The target was bacterial small ribosomal subunit protein bS16.

Target sequence: MVKIRLSRYGTKKRPFYKMVVADSRFSRNGRFIERIGYFNPIAKGKSEKLKLDLKRIKYWIDQGAQMSERTKKLIKSINKKEAIL

Starting nanobody, numbered sequentially along the chain: EVQLVESGGGLVQPGGSLRLSCAASGFGEVFISDSWVRQAPGKGLEWVATIYWFGGDIDYVDSVKGRFTISRDNAKKSLYLQMNSLRAEDTAVYYCAALFLLEGDGYYLKYYRGQGTLVTVSS

Structure prediction before any mutation:
């Protein structure tokens, strides 16, 4: 099973996340197939906080990839905010 | 290009029901979510409900939980909002909104919002 998930980078005080595609059959040693974006929760400004390679997201969704719960929560947060602008 | 066409609004008594529909047309785009938003007279937009591409996850604003049901027919590219036990405070113009990935020079997210359909809940 292929998953789209957030992978934590950076330090405890300055976390930084990459959005990655990973095969769940791989070991939990941090291997992944592809990086498709990043999320910087301490960034200033909206455009610097989140960046997604949405062409690759489309490709993997079409291949049946599933999103992790943390990734879903992030997308849901963005959706609710943007829907009323 | 993506087009959203809403229907099903009208005048209904308190406690009544209405079913809103939104027909979406478009191609070559990554569909992320469908939402209903509403605007009561003299107020700003309020998010009501969303159904997501991934796993059919669904969220509602607290004030409509248990009364409204969002659904989607992927084959017909249609979004629905079943509204039961309607109250006067549900009076608003209801908009269908869809989040798409657009292809251009690169990719970007775009919300499309329809023209709206008026729901009036009054005796």
């Amino acid at each position: 099973m292929v998953k789209i998930r957030l992978s934590r980078y950076g330090t405890k005080k300055r976390p930084f996340y990459k959005m990655v595609v990973a095969d769940s059959r791989f070991s939990r040693n941090g291997r992944f197939i592809e990086r498709i974006g990043y999320f910087n929760p301490i960034a200033k400004g909206k455009s610097e906080k989140l960046k997604l390679d949405l062409k690759r997201i489309k490709y993997w969704i079409d291949q049946g990839a599933q999103m992790s719960e943390r990734t879903k929560k992030l997308i849901k947060s963005i959706n609710k905010k943007e829907a009323i602008l | 290009e993506v087009q959203l066409v809403e229907s099903g609004g009208g005048l209904v008594q308190p406690g009544g029901s209405l079913r809103l529909s939104c027909a979406a047309s478009g191609f070559g785009e990554v569909f992320i979510s469908d939402s209903w938003v509403r605007q009561a007279p003299g107020k700003g937009l309020e998010w009501v409900a969303t159904i997501y591409w991934f796993g059919g996850d669904i969220d509602y604003v607290d004030s409509v939980k248990g009364r409204f049901t969002i659904s989607r027919d992927n084959a017909k590219k249609s979004l629905y909002l079943q509204m039961n036990s309607l109250r006067a405070e549900d009076t608003a113009v209801y908009y269908c909104a869809a989040l798409f990935l657009l292809e251009g020079d690169g990719y970007y997210l775009k919300y499309y919002r329809g023209q709206g359909t008026l729901v009036t809940v009054s005796s």

All structures and binding effects described here were computed, and none was measured.

## Candidate 1: Changes across the CDRs

G28N/D57K/D59T/L109I reduced predicted binding. In the starting nanobody's CDR2, D57 formed salt bridges with target K72 and K76, and D59 with target K80, while binder G28 and L109 had no consistent partners. The candidate could not be placed reliably on the target. Removing acids and adding a positive charge beside those lysines was a plausible cause, though no replacement was tested alone.

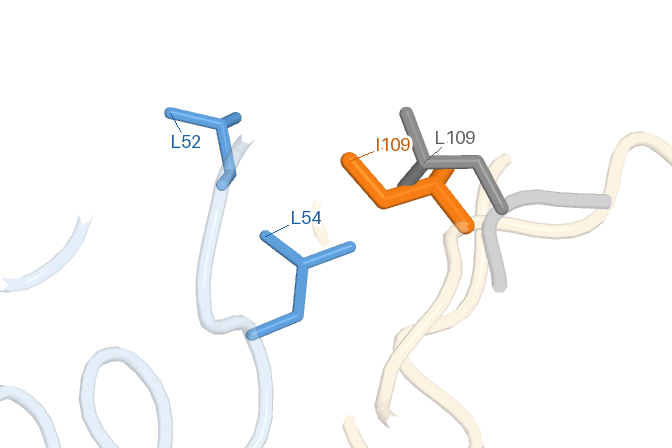
L109I near target L52 and L54, overlaid on the parent's pose, with the old side chain gray, the new one orange and target residues blue. Each close-up shows one of several predicted models, with close polar atoms joined by dashes; the discussion ignores those that don't recur across predictions.

## Candidate 2: A pair in CDR2

Computed binding went down with F54I/D57S, and the starting design remained the parent sequence. Binder F54 had rested against target M67, K72, I75 and K76, beside the salt bridges of binder D57. The new pose was too uncertain to read, but giving up an aromatic ring and a negative charge together may have loosened this patch.

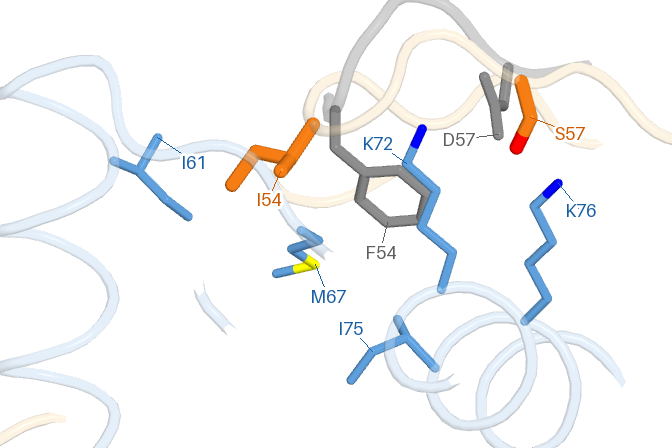
F54I/D57S overlaid on the parent's pose, near target M67, K72, I75 and K76.

## Candidate 3: A ring in CDR1

V30F left predicted binding essentially unchanged. Valine had only grazed target L54, and the larger phenylalanine packed against it. The added hydrophobic contact brought no clear benefit, so valine stayed.

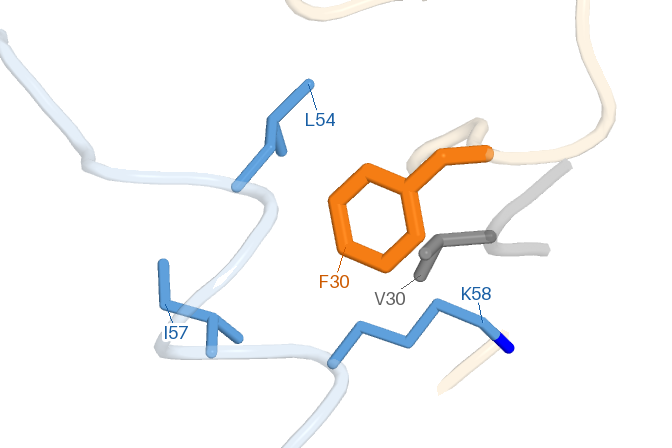
V30F beside target L54, I57 and K58.

## Candidate 4: Two aromatic positions

W53R/Y107F was computed to be unfavorable. Binder W53 in CDR2 had brushed target I61, and Y107 in CDR3 had no stable contact. With those sparse contacts and no dependable pose for the candidate, the decline went unexplained.

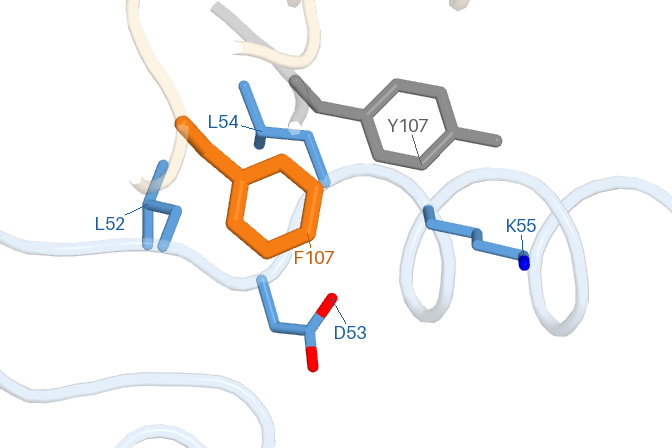
Y107F overlaid on the parent's pose, near target L52, D53, L54 and K55.

## Candidate 5: A longer acid

With D59E, computed binding held level. The glutamate preserved the salt bridge to target K80 and the packing on K76, although it no longer packed against K80. Either acid appeared to suit these lysines, and the parent sequence kept its aspartate.

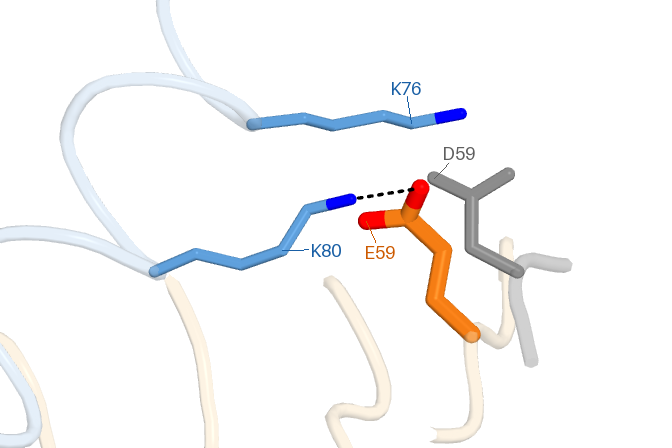
D59E beside target K76 and K80.

## Candidate 6: CDR2 and position 111

The modelled interaction became much weaker with W53I/F54Y/D57Q/Y111S. In the parent, Y111 of CDR3 hydrogen-bonded to target N79 and lay against E82 and A83. Serine offered far less packing surface, and glutamine lacked the charge behind binder D57's salt bridges. Either could have mattered, as could the changes at binder 53 and 54, but no trustworthy pose emerged.

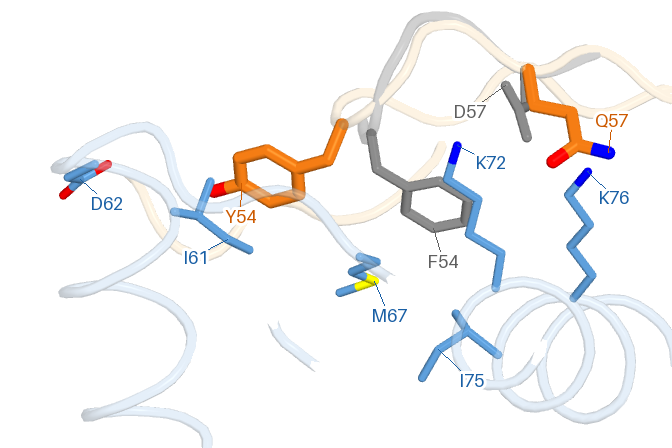
F54Y/D57Q overlaid on the parent's pose, near target I61, M67, K72 and K76.

## Candidate 7: One leucine in, one out

G55L/L101N improved predicted binding and became the parent sequence. In CDR2, glycine had made no lasting contact, whereas the new leucine reached target M67, K72 and K76. In CDR3, L101 had packed against target L54, and its asparagine replacement only skimmed target L52.

Binder F54 also shifted from target K72 and K76 to I57, and binder D57 lost its salt bridge to K72. Covering the methionine and the lysines' hydrocarbon stems may have outweighed those losses, but the two replacements were never separated.

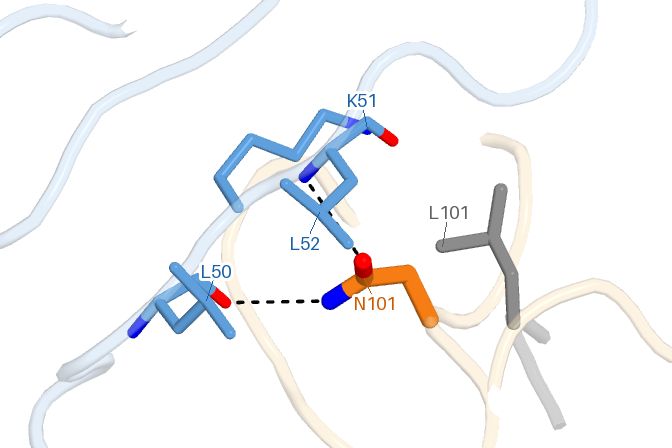
L101N near target L50, K51 and L52, with the earlier binder overlaid on the new pose.

## Candidate 8: Proline in CDR1

F31P made little difference to computed binding and was not kept. Both residues sat at the fringe of target L54, suggesting that the aromatic ring contributed little. Binder D59 lost its hold on target K76, and framework R113 its hydrogen bond to the target L85 backbone, without evident cost.

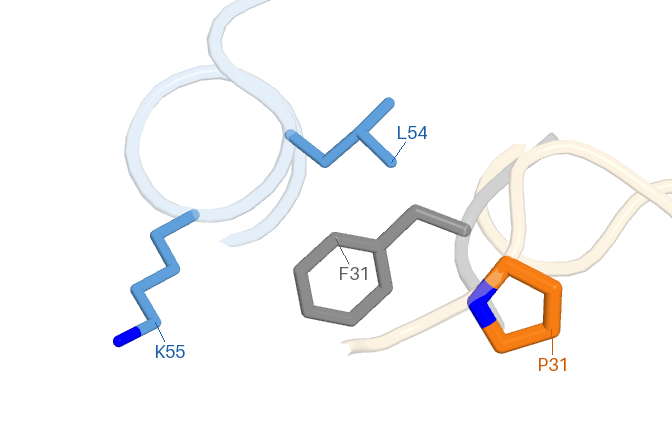
F31P beside target L54 and K55.

## Candidate 9: Two conservative replacements

Predicted binding was about the same for D59E/Y108F, so the parent sequence stood. The longer acid still packed on target K76 but moved its salt bridge from K76 to K80. Binder position 108 traded a glancing contact with target E48 for packing on S47, and binder Y107 gained a backbone hydrogen bond with target L52.

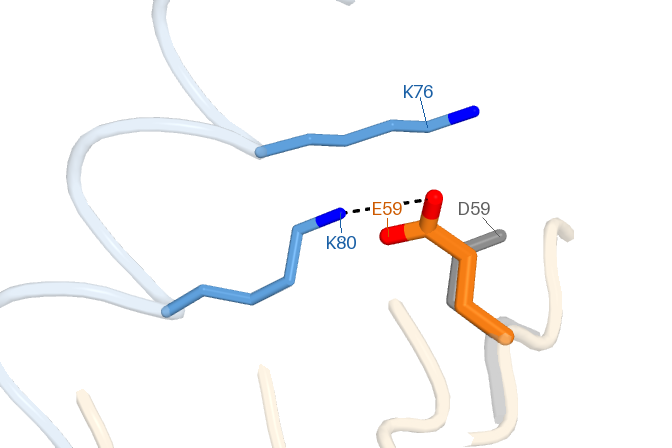
D59E with target K76 and K80.

## Candidate 10: More hydrophobic side chains

T50I/G106M was computed to be roughly neutral and was left behind. Isoleucine exchanged the threonine's hydrogen bond to target N79 for packing on K80, and binder Y52 also lost its bond to N79. Methionine reached target G37 and K51 from a previously unengaged CDR3 position. The extra packing may have offset the lost polar contacts.

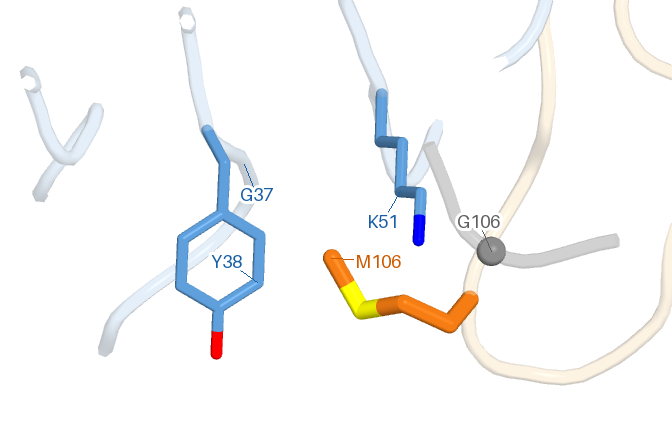
G106M near target G37, Y38 and K51, with the earlier binder overlaid on the new pose.

## Candidate 11: Moving a branch

Computed binding went up with I32L, which joined the parent sequence. Isoleucine in CDR1 had contacted target L52 and L54, while leucine contacted L54 and I75. Elsewhere, binder V30 met target K55, binder N101 hydrogen-bonded to the target L54 backbone, and binder Y107 paired backbones with target L52.

These side chains have the same size but branch at different carbons. The benefit of this lone replacement therefore probably came from shape, which may have let the neighboring loops settle more closely.

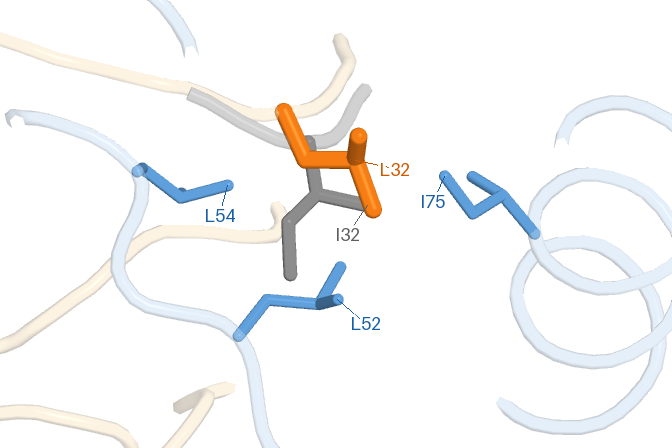
I32L among target L52, L54 and I75.

## Candidate 12: Three tyrosines and a leucine

The modelled interface deteriorated with Y52E/L55V/Y108V/Y111F. Binder Y52 had packed on target K76 and N79 and hydrogen-bonded to N79, whereas glutamate made only marginal contacts. The valines at binder 55 and 108 gave up packing on target M67 and K51, respectively. Binder F111 stayed against target E82 and A83 but lacked the hydroxyl that had bonded to the A83 backbone.

Binder T50 and D57 also lost their links to target N79 and K76. The damage was too widespread to assign to one replacement.

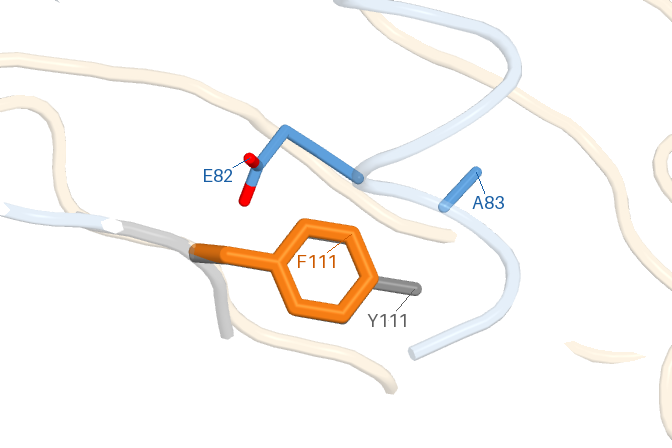
Y111F beside target E82 and A83.

## Candidate 13: Redistributing bulk

G28T/W53I/L99W/Y107L strengthened the modelled interaction, and all four replacements were carried forward. Binder L99 had packed only on target N79, but tryptophan's broad ring spanned L50, I75, I78 and N79. Binder positions 28 and 53 had no steady partners before or after.

Leucine at binder 107 shed much of the tyrosine's reach, including target R35 through Y38, yet retained the backbone hydrogen bond with L52 and packing on D53. Binder D57 regained its salt bridge to target K72, and binder Y111 its hydrogen bonds to N79. Filling the hydrophobic patch with W99 was an appealing explanation, though no candidate isolated it.

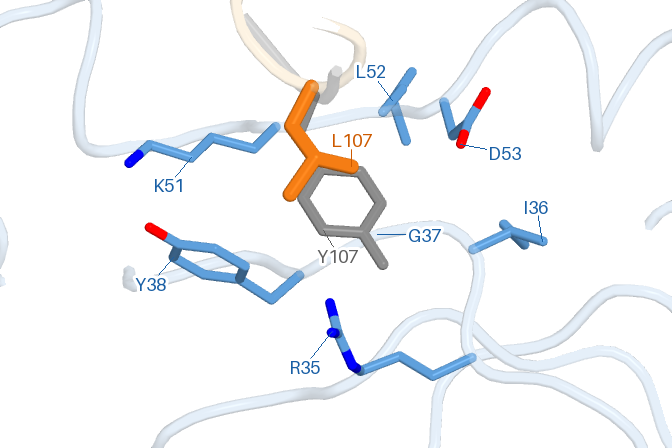
Y107L near target R35 through Y38 and K51 through D53.

## Candidate 14: Proline in CDR3

Predicted binding barely moved with G106P, and glycine was retained. Both residues lay at the edge of target L52, D53 and L54, while binder L107 gained packing on target L52. The loop seemed to accept a stiffer backbone without profiting from it.

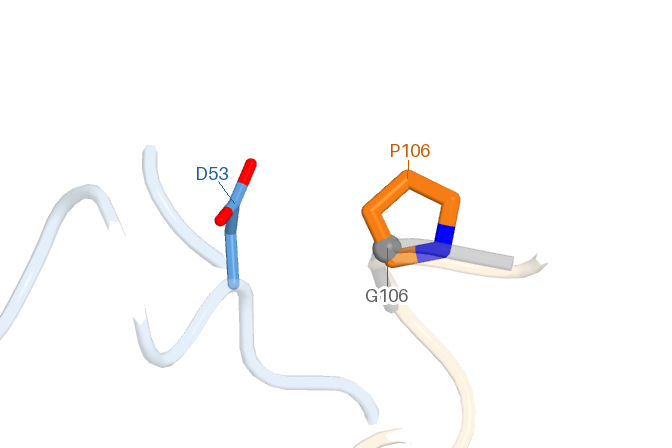
G106P beside target D53.

## Candidate 15: Positions 32 and 111

Computed binding fell sharply with L32W/Y111I. Tryptophan kept contact with target L54 and added I57, but binder V30 lost its packing on L54. Isoleucine still lay against target E82 and A83 without the tyrosine's bonds to N79, and binder T50 and Y52 lost their N79 hydrogen bonds too. The bulky ring may have displaced nearby loops, although the pair's effects could not be separated.

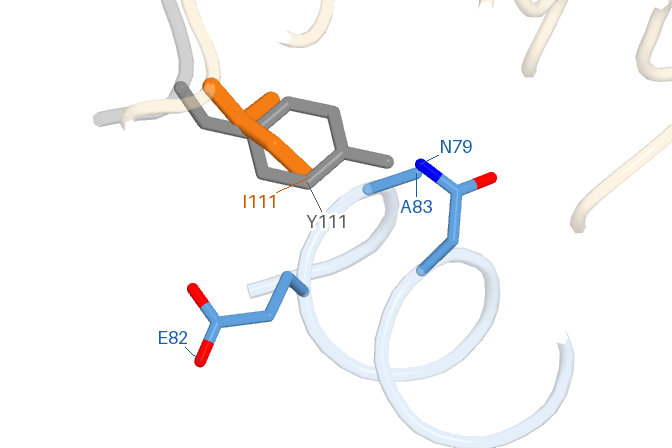
Y111I beside target N79, E82 and A83.

## Candidate 16: Positions 33 and 59

S33Y/D59E was computed to be strongly unfavorable. The small CDR1 serine had hydrogen-bonded to target N79, whereas tyrosine merely packed against it, and binder W99 lost contact with target L50 and I78. Glutamate kept the salt bridge to target K76 and added another to K80. Because D59E had been tolerated in earlier parents, crowding by the tyrosine was the likelier cause.

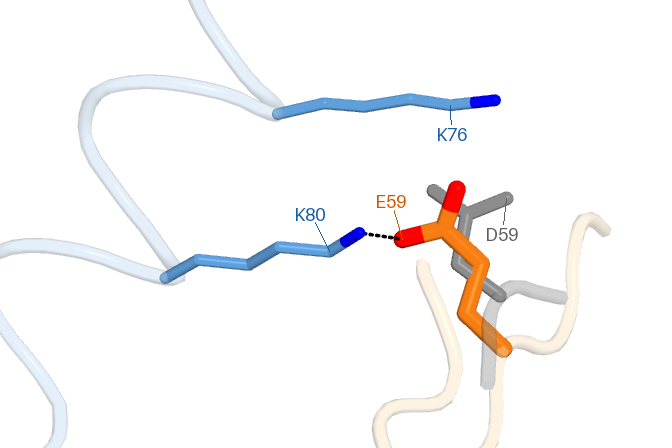
D59E near target K76 and K80.

## Candidate 17: Trimming aromatic side chains

T50V/F54G/Y108H/Y111N greatly reduced predicted binding. Glycine erased binder F54's packing on target I57 and K58. Valine could not reproduce the threonine's hydrogen bond to target N79, and asparagine scarcely reached N79, E82 or A83. Histidine stayed against target K51 but lost the hydrogen bond to it. A new bond from binder W99 to target E82 apparently could not make up for these combined losses.

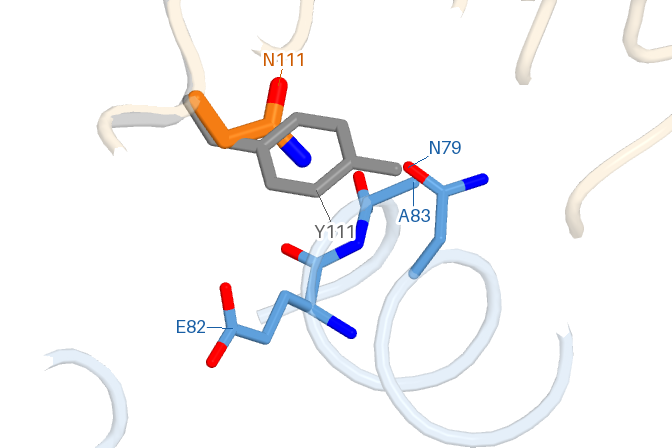
Y111N beside target N79, E82 and A83.

## Candidate 18: A pair in CDR3

The modelled interaction was about as strong with G106D/Y108V, which was not adopted. Aspartate put a negative charge close to target D53, and valine gave up the tyrosine's packing and hydrogen bond with target K51. Binder Y111 also lost part of its contact with target N79. These changes looked costly, so the contacts did not account for the result.

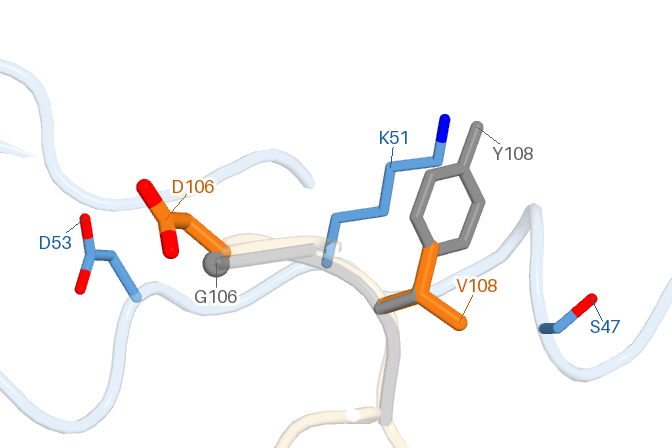
G106D/Y108V near target S47, K51 and D53.

## Candidate 19: Leucine at 111

Y111L left predicted binding effectively unchanged, and the parent sequence was kept. Leucine maintained packing on target E82 and A83 while losing the tyrosine's contacts with N79. Those hydrogen bonds thus appeared dispensable here, so their loss alone was unlikely to explain the large declines in candidates 15 and 17.

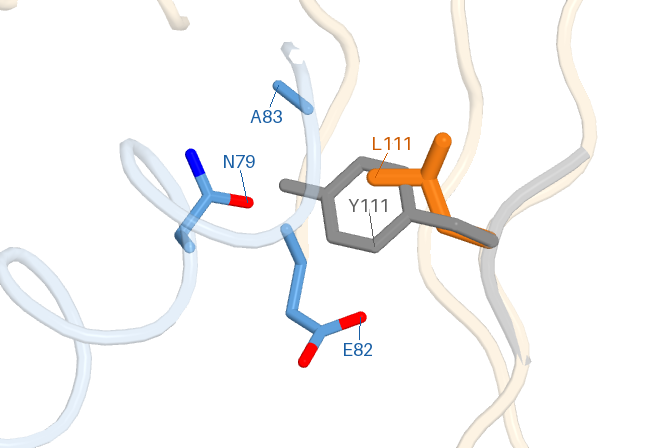
Y111L beside target N79, E82 and A83.

## The resulting design

The best design overall was candidate 13, with predicted binding far better than at the start. It carried G28T/I32L/W53I/G55L/L99W/L101N/Y107L.

Final sequence: EVQLVESGGGLVQPGGSLRLSCAASGFTEVFLSDSWVRQAPGKGLEWVATIYIFLGDIDYVDSVKGRFTISRDNAKKSLYLQMNSLRAEDTAVYYCAAWFNLEGDGLYLKYYRGQGTLVTVSS

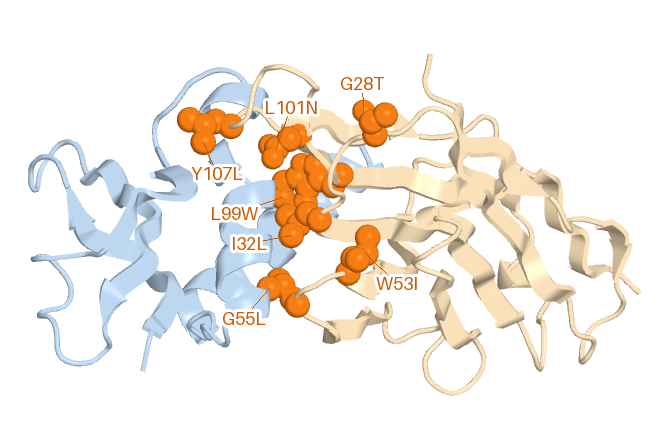
The whole final complex, with the target pale blue, the binder pale orange and side chains that differ from the start shown as orange spheres.

## What the predictions favored

The predictions favored well-fitted hydrophobic side chains against the target's nonpolar surface. Binder L32 on target L54 had the cleanest support, coming from a single replacement. Binder W99 against target L50, I75 and I78, and binder L55 against target I61 and M67, arrived in favorable combinations. Binder F54 covered target I57 and K58, while framework V37, L45 and W47 met target A83, I84 and K80.

Among polar contacts, the favored designs kept acids at binder 57 and 59 facing the target's lysines, with either acid tolerated at 59. They surrounded target N79 with hydrogen bonds from binder S33, T50 and Y52, and held the backbone around target L52 through binder N101 and L107. At binder 111, tyrosine or leucine could supply the packing on target E82 and A83. Binder positions 30, 31, 106 and 108 were more forgiving.

The changes to avoid were inferred from combined replacements. Predicted binding suffered in candidates that removed or reversed the charge at binder 57, put large rings at 32 or 33, or replaced the binder's Y52 or F54.